The starting design is a 123-residue nanobody (VHH) modelled against a bacterial BrnT family toxin.

Target sequence: MPLTFEWDANKARTNLAKHGIGFEEASTVFGDNLSLTILDPLHSEMEDRFVTIGTSHRGKLLVVVHTERGENMRIISARPARRREQKSYEEKTSEIQ

Starting design: EVQLVESGGGVVQPGGSLRLSCAASGFTFRLYDMYWYRQAAGIERELIASIGVVSIRLYVDSVKGRFTISRDNSENTMYLQMNSLRAEDTGLYYCAAGRVSELDFERRSPDYWGQGTLVTVSS

The two are predicted to dock like this:
Amino acid sequence: MPLTFEWDANKARTNLAKHGIGFEEASTVFGDNLSLTILDPLHSEMEDRFVTIGTSHRGKLLVVVHTERGENMRIISARPARRREQKSYEEKTSEIQ
Amino acid sequence: EVQLVESGGGVVQPGGSLRLSCAASGFTFRLYDMYWYRQAAGIERELIASIGVVSIRLYVDSVKGRFTISRDNSENTMYLQMNSLRAEDTGLYYCAAGRVSELDFERRSPDYWGQGTLVTVSS
């Protein structure tokens, strides 16, 4: 099954105002086969929280915080990658062999 | 005790299909990236497909479009649907698992390995 997404509409609006990134664009990061995912170090027993770095369909490298909600992926926040994160992503994706 | 148990291997004609399963126990399945590796005679074990904790799938070119990896976290099981099988697909198929990192973005070698299930594509 393809990934399906959900989010809080108010959070999406504040995220766009704060970071310039819409959650529709953020969801396209999960089409980047070279994306990297970590477990958020502050995860809780109620749900696991993940952070994924990857390239959006618009070519922007984004950091997306998300969790699993049933069969949906819930997007919590999204922002452009910082320069250090971008360099790290480029190094790790260049070593896929 | 951690266990990865592959099943579904067998003998099939070229163009046929097989579905492999990997049943996992002894670890928190939803926190692990899962992998299928293949080893043909005289060749080192090669990664052929992976599925991450967010169900992002990755395939090597030789199986892309023919194989489909999937996972069911509620059943602690990963699958490999293999269609349009060819003689060069013959080999021992291994399930592997690696825990998702908590510290930095990196790709890690698998922590756990299964025993393998044999797939033979005979003409």
């Amino acid at each position: 099954m393809p990934l399906t997404f959900e989010w809080d509409a108010n959070k999406a609006r504040t995220n766009l105002a704060k970071h310039g990134i819409g959650f529709e664009e953020a969801s396209t990061v999960f089409g980047d086969n070279l994306s990297l995912t970590i477990l958020d170090p502050l995860h809780s027993e109620m749900e696991d929280r993940f952070v994924t770095i990857g390239t959006s369909h618009r070519g922007k490298l984004l950091v997306v915080v998300h969790t699993e909600r049933g069969e949906n992926m819930r997007i919590i926040s999204a922002r452009p990658a910082r320069r250090r994160e971008q360099k790290s992503y480029e190094e790790k994706t260049s070593e896929i062999q | 005790e951690v266990q990865l148990v592959e099943s579904g291997g067998g003998v099939v004609q070229p163009g046929g299909s097989l579905r492999l399963s990997c049943a996992a126990s002894g670890f928190t399945f939803r926190l692990y990236d899962m992998y299928w590796y293949r080893q043909a005679a005289g060749i080192e074990r090669e990664l052929i497909a992976s599925i991450g904790v967010v169900s992002i799938r990755l395939y090597v070119d030789s199986v892309k479009g023919r194989f489909t990896i999937s996972r069911d976290n509620s059943e602690n099981t990963m699958y490999l649907q293999m269609n349009s099988l060819r003689a060069e697909d013959t080999g021992l198929y291994y399930c592997a698992a690696g825990r998702v990192s908590e510290l930095d973005f990196e790709r890690r070698s698998p922590d756990y390995w299964g025993q393998g299930t044999l797939v033979t594509v005979s003409s």

Numbering is sequential along each chain, without an antibody scheme, and all edits are in the binder. In CDR1, Arg30 forms a salt bridge with target Asp48, while Leu31 rests against target Leu39, Asp48 and Phe50. In CDR2, Val53, Val54 and Ile56 together cover target Phe30, Thr37, Phe50 and Met73. CDR3 runs along the target strand from Leu36 to Leu39 and sets Phe105 on a largely hydrophobic patch. All structures here, and every gain, loss or lack of change, are computed rather than measured.

## Step 1: Position 107

Arg107 to Ile likely makes a poorer binder than the parent sequence, the best design so far. Arginine hydrogen-bonds to the backbone of target Leu34 and lies against target Leu36 and Ile96. Isoleucine's side chain cannot make that bond, a possible cause, although the variant cannot be placed reliably.

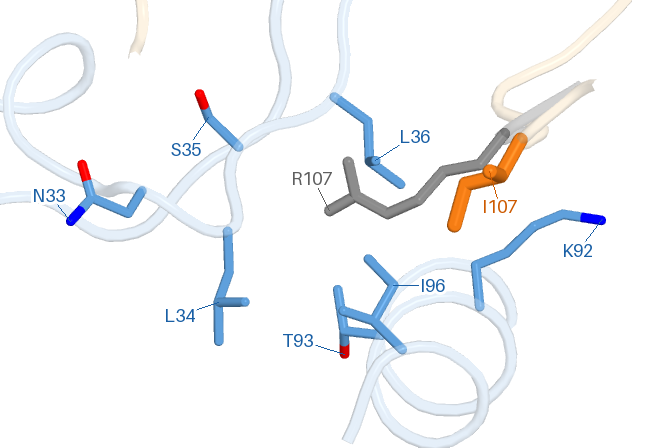
Arg107 to Ile near target Leu34, Leu36 and Ile96, with the old side chain gray, the new one orange and target residues blue. The close-ups each come from a single predicted structure, whose polar contacts are dashed; some don't hold up in repeat predictions, and the text doesn't count them.

## Step 2: Positions 30 and 107

For the variant combining Arg30 to Lys and Arg107 to Asn, predicted binding strength shrinks sharply. No dependable pose emerges. Lysine retains the charge that suits target Asp48, whereas asparagine may be too short to reach target Leu34, but the two effects cannot be separated.

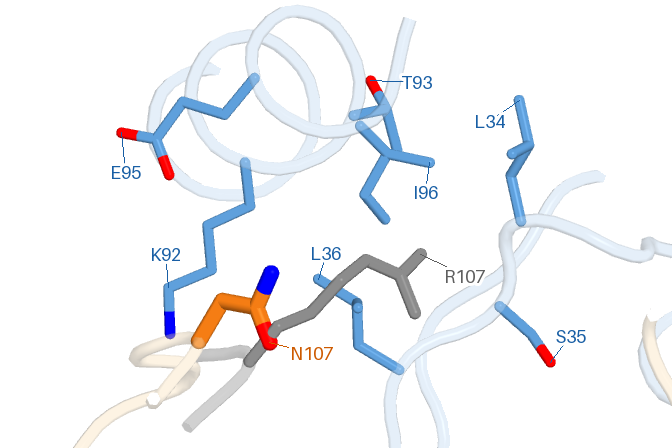
Arg107 to Asn near target Leu34, Leu36 and Ile96.

## Step 3: Position 30

Arg30 to Tyr yields a binder expected to grip about as firmly as the parent sequence. Tyrosine lies against target Asp48 and hydrogen-bonds to it, apparently compensating for the lost salt bridge. Arg30 stays.

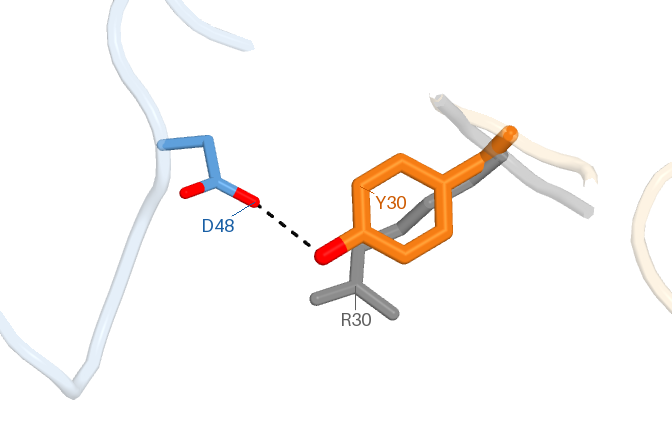
Arg30 to Tyr beside target Asp48.

## Step 4: Positions 31 and 101

Leu31 to Tyr with Ser101 to Ala likely makes a far better binder than the parent sequence. Tyr31 keeps leucine's contacts with target Leu39, Asp48 and Phe50 and adds a hydrogen bond to that aspartate, so a ring with a polar tip seems suited to this mixed surface. Ala101 preserves serine's main-chain hydrogen bond with target Leu39, and binder Phe105 gains target Val63 and Glu85. Neither edit can be credited alone, and both are carried forward.

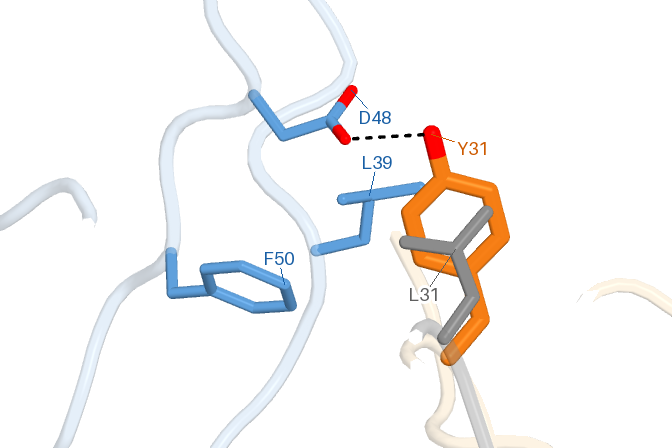
Leu31 to Tyr among target Leu39, Asp48 and Phe50.

## Step 5: Position 103

For the Leu103 to Gly variant, computed binding strength grows. Leucine only grazes target Ile38, whereas glycine forms a main-chain hydrogen bond with target Leu39. Its flexibility may let CDR3 settle against the strand. Binder Arg30 gains packing with target Asp48, and binder Arg107 leaves target Ile96. Gly103 joins the parent sequence.

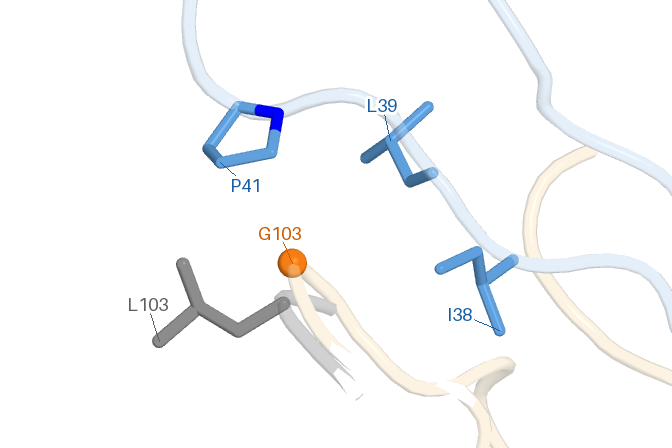
Leu103 to Gly beside target Ile38, Leu39 and Pro41.

## Step 6: Position 105

Phe105 to Asp yields a binder predicted to grip far less firmly than the parent sequence. The ring contacts target Leu36, Ile38, Val51, Thr52, Ile53, Val63 and Glu85. The variant's placement is uncertain, but a small carboxylate would cover this greasy patch poorly and could repel target Glu85.

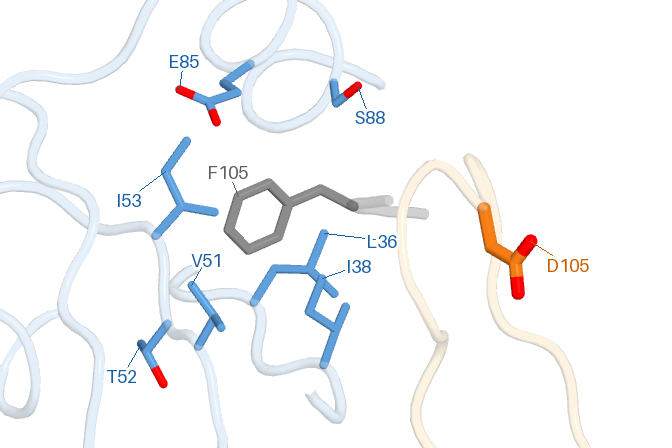
Phe105 to Asp, laid onto the parent's pose, among target Leu36, Ile38, Ile53 and Glu85.

## Step 7: Position 102

Glu102 to Leu likely makes a much poorer binder than the parent sequence. Both residues touch target Leu39 and Pro41, so local contacts do not explain the drop. Further along, binder Arg107 trades target Leu36 and its bonds to the backbone of target Leu34 and Tyr89 for target Glu95, suggesting a disturbed loop.

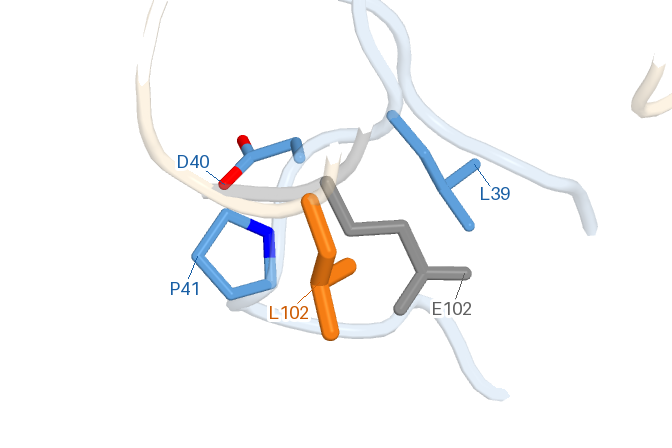
Glu102 to Leu beside target Leu39, Asp40 and Pro41.

## Step 8: Position 101

For the Ala101 to Arg variant, modelled binding strength falls steeply. Residue 101 keeps its main-chain bond to target Leu39, but binder Gly103 loses its own. In CDR2, Val53 leaves target Thr37 and Val54 gains target Phe50. A long, charged side chain may unsettle a backbone pairing that alanine allows.

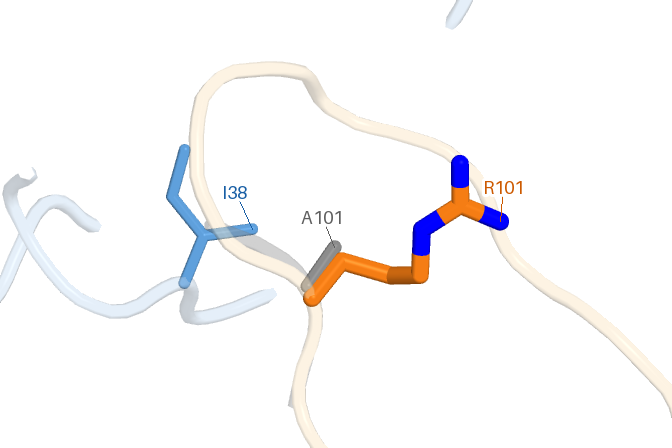
Arg replacing Ala101 beside target Ile38.

## Step 9: Position 102

Glu102 to Arg yields a binder expected to hold the target far less firmly than the parent sequence. Contacts with target Leu39 and Pro41 persist, but binder Val100 loses target Ile38, and binder Arg107 again loses target Leu34 and Leu36. Since neutral leucine also fares badly, glutamate may help maintain the shape of CDR3.

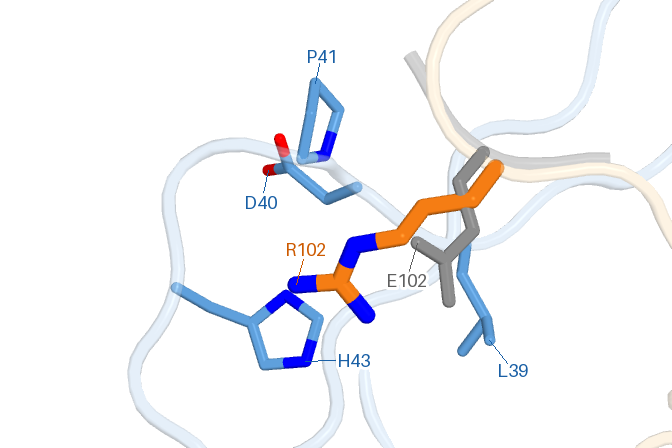
Glu102 to Arg near target Leu39, Pro41 and His43.

## Step 10: Position 105

Phe105 to Gln likely makes a far poorer binder than the parent sequence. No trustworthy pose shows what replaces the ring's contacts around target Ile38 and Ile53. Glutamine is uncharged, so the problem it shares with aspartate is probably the loss of a large hydrophobic surface.

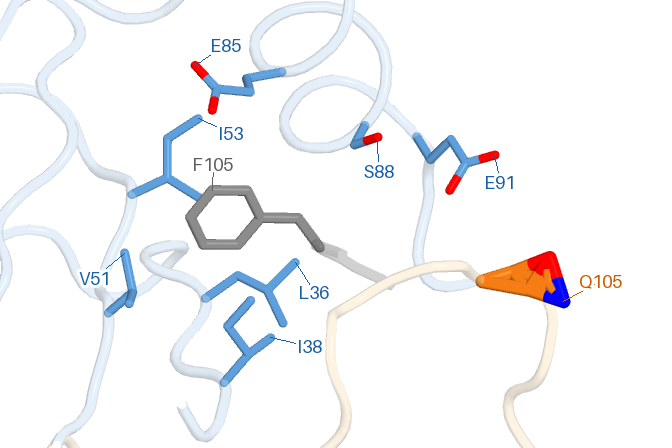
Phe105 to Gln, laid onto the parent's pose, among target Leu36, Ile38, Val51 and Ile53.

## Step 11: Position 56

For the Ile56 to Leu variant, predicted binding strength persists at about the parent's level. Isoleucine touches target Phe30 and Asn33, and leucine only the latter. Binder Arg30 also loses its packing with target Asp48. These lost contacts appear to matter little, and Ile56 stays.

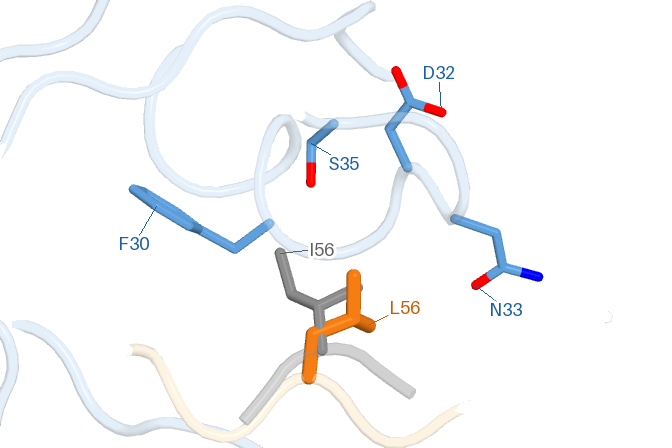
Ile56 to Leu near target Phe30 and Asn33.

## Step 12: Positions 30 and 102

Arg30 to Tyr with Glu102 to Phe yields a binder computed to grip much less firmly than the parent sequence. Arg30 pairs with target Asp48 and Glu102 meets target Leu39 and Pro41, but their replacements cannot be located with confidence. Tyr30 alone is roughly neutral in the starting design, so suspicion falls on Phe102, although it is not isolated.

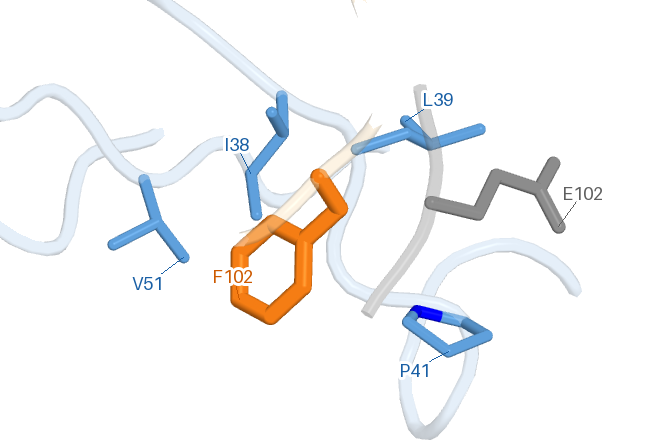
Glu102 to Phe, laid onto the parent's pose, near target Leu39 and Pro41.

## Step 13: Position 100

Val100 to Phe likely makes a much poorer binder than the parent sequence. Valine sits against target Ile38, beside the paired backbones. A bulky ring may crowd this close approach, though there is no reliable pose to confirm it.

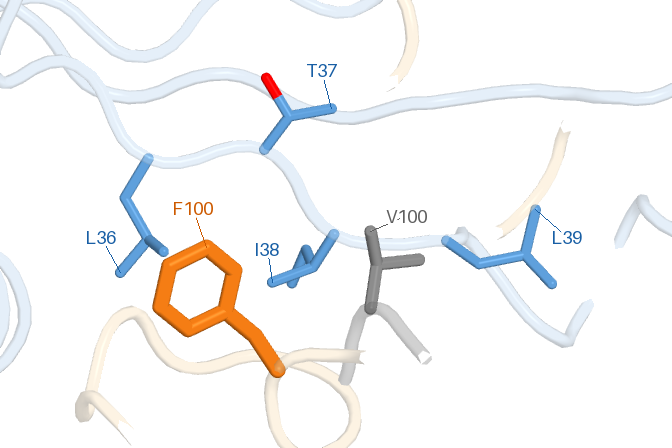
Val100 to Phe, laid onto the parent's pose, beside target Thr37, Ile38 and Leu39.

## Step 14: Position 107

For the Arg107 to Ser variant, expected binding strength shrinks greatly. In this parent, arginine bonds to the backbone of target Leu34 and Tyr89 and touches target Leu36 and Thr93. Serine offers only a hydrogen bond to target Glu95, and binder Phe105 loses target Thr52 and Val63. As with isoleucine and asparagine, the missing feature seems to be a long side chain tipped with hydrogen-bond donors.

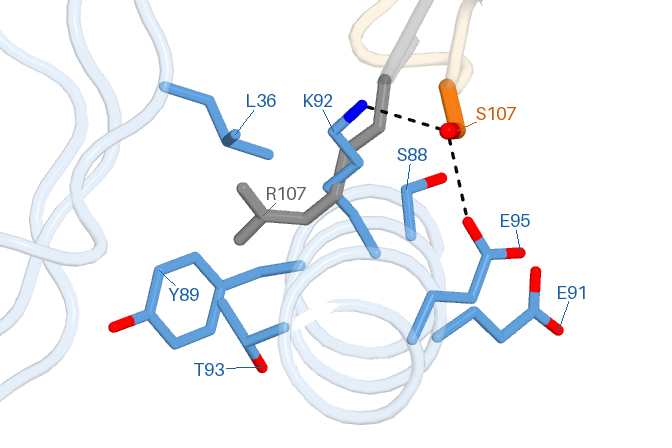
Arg107 to Ser near target Leu36, Tyr89, Thr93 and Glu95.

## Step 15: Position 58

Leu58 to Lys yields a binder predicted to grip about as firmly as the parent sequence. Leucine brushes target Asn33, Leu34 and Ile96, while lysine rests on target Asn33 and bonds to the backbone and side chain of target Ser35. Binder Val54 and Ile56 gain packing as binder Arg30 and Val53 lose some, so the changes may cancel. Leu58 stays.

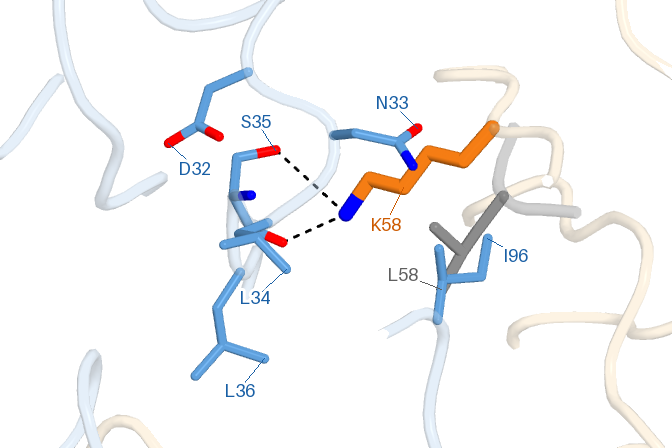
Leu58 to Lys near target Asn33, Leu34 and Ser35.

## Step 16: Positions 31 and 106

Tyr31 to Arg with Glu106 to Asp likely makes a far poorer binder than the parent sequence. Arg31 keeps target Leu39 and forms a salt bridge with target Asp48, but lacks tyrosine's packing against target Asp48 and Phe50. Where Glu106 skims target Leu36 and Ile38, Asp106 pairs with target Lys92. Binder Gly103 loses its backbone bond, and binder Phe105 loses target Val63 and Glu85. The salt bridges apparently cannot offset these losses, for which either edit may be responsible.

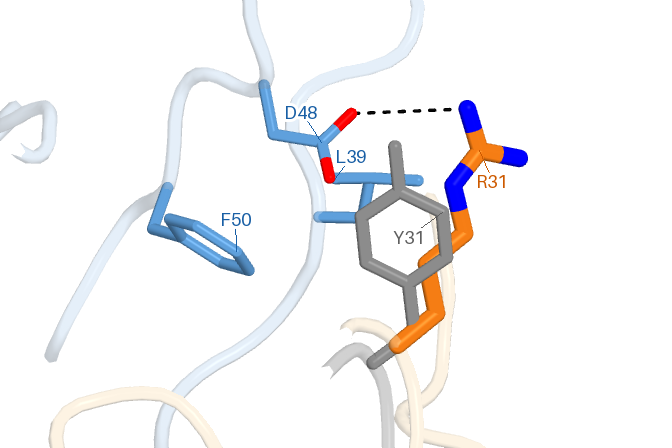
Tyr31 to Arg among target Leu39, Asp48 and Phe50.

## Step 17: Position 56

For the Ile56 to Asn variant, modelled binding strength grows. Asparagine gives up target Phe30, stays against target Asn33 and hydrogen-bonds to the backbone of target Asn33 and Ser35. Its amide probably suits this loop better than isoleucine or leucine does. Binder Arg57 adds a bond from its backbone to target Asn33, binder Val54 gains target Phe30 and Thr37, and binder Val53 leaves target Phe50. The edit is kept.

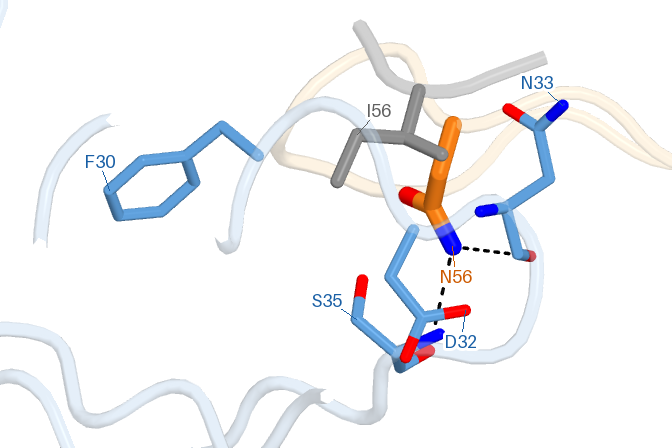
Ile56 to Asn near target Phe30, Asn33 and Ser35.

## The best design and what the target favors

The best design carries Leu31 to Tyr, Ile56 to Asn, Ser101 to Ala and Leu103 to Gly. Its interface is modelled with confidence, and it is predicted to bind far better than the start.

Final design: EVQLVESGGGVVQPGGSLRLSCAASGFTFRYYDMYWYRQAAGIERELIASIGVVSNRLYVDSVKGRFTISRDNSENTMYLQMNSLRAEDTGLYYCAAGRVAEGDFERRSPDYWGQGTLVTVSS

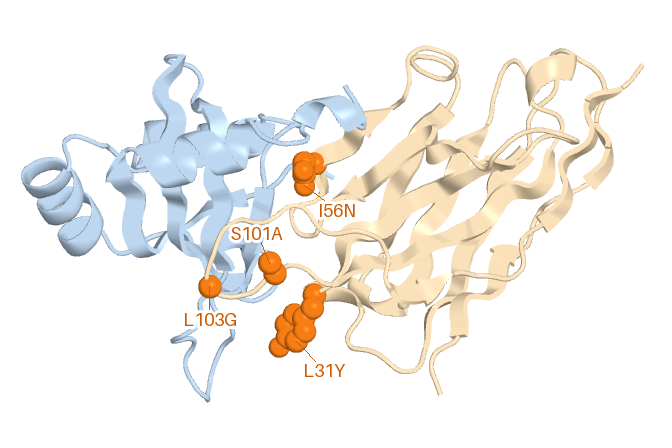
The final complex, with the target pale blue, the binder pale orange and side chains that differ from the start as orange spheres.

The predictions favor a CDR3 that pairs its backbone with target Leu39, using compact Val100, small Ala101 and flexible Gly103, with Glu102 retained. They favor a large hydrophobic ring at binder position 105 and arginine at 107, reaching the backbone of target Leu34. Elsewhere in the binder, they favor tyrosine at 31 (introduced together with Ala101), a polar partner for target Asp48 at 30, and an amide at 56, while 58 accepts leucine or lysine. They disfavor bulk at 100 or 101, hydrophobic or positive replacements at 102, polar residues at 105, shorter side chains at 107, and salt bridges gained at the expense of packing and backbone pairing.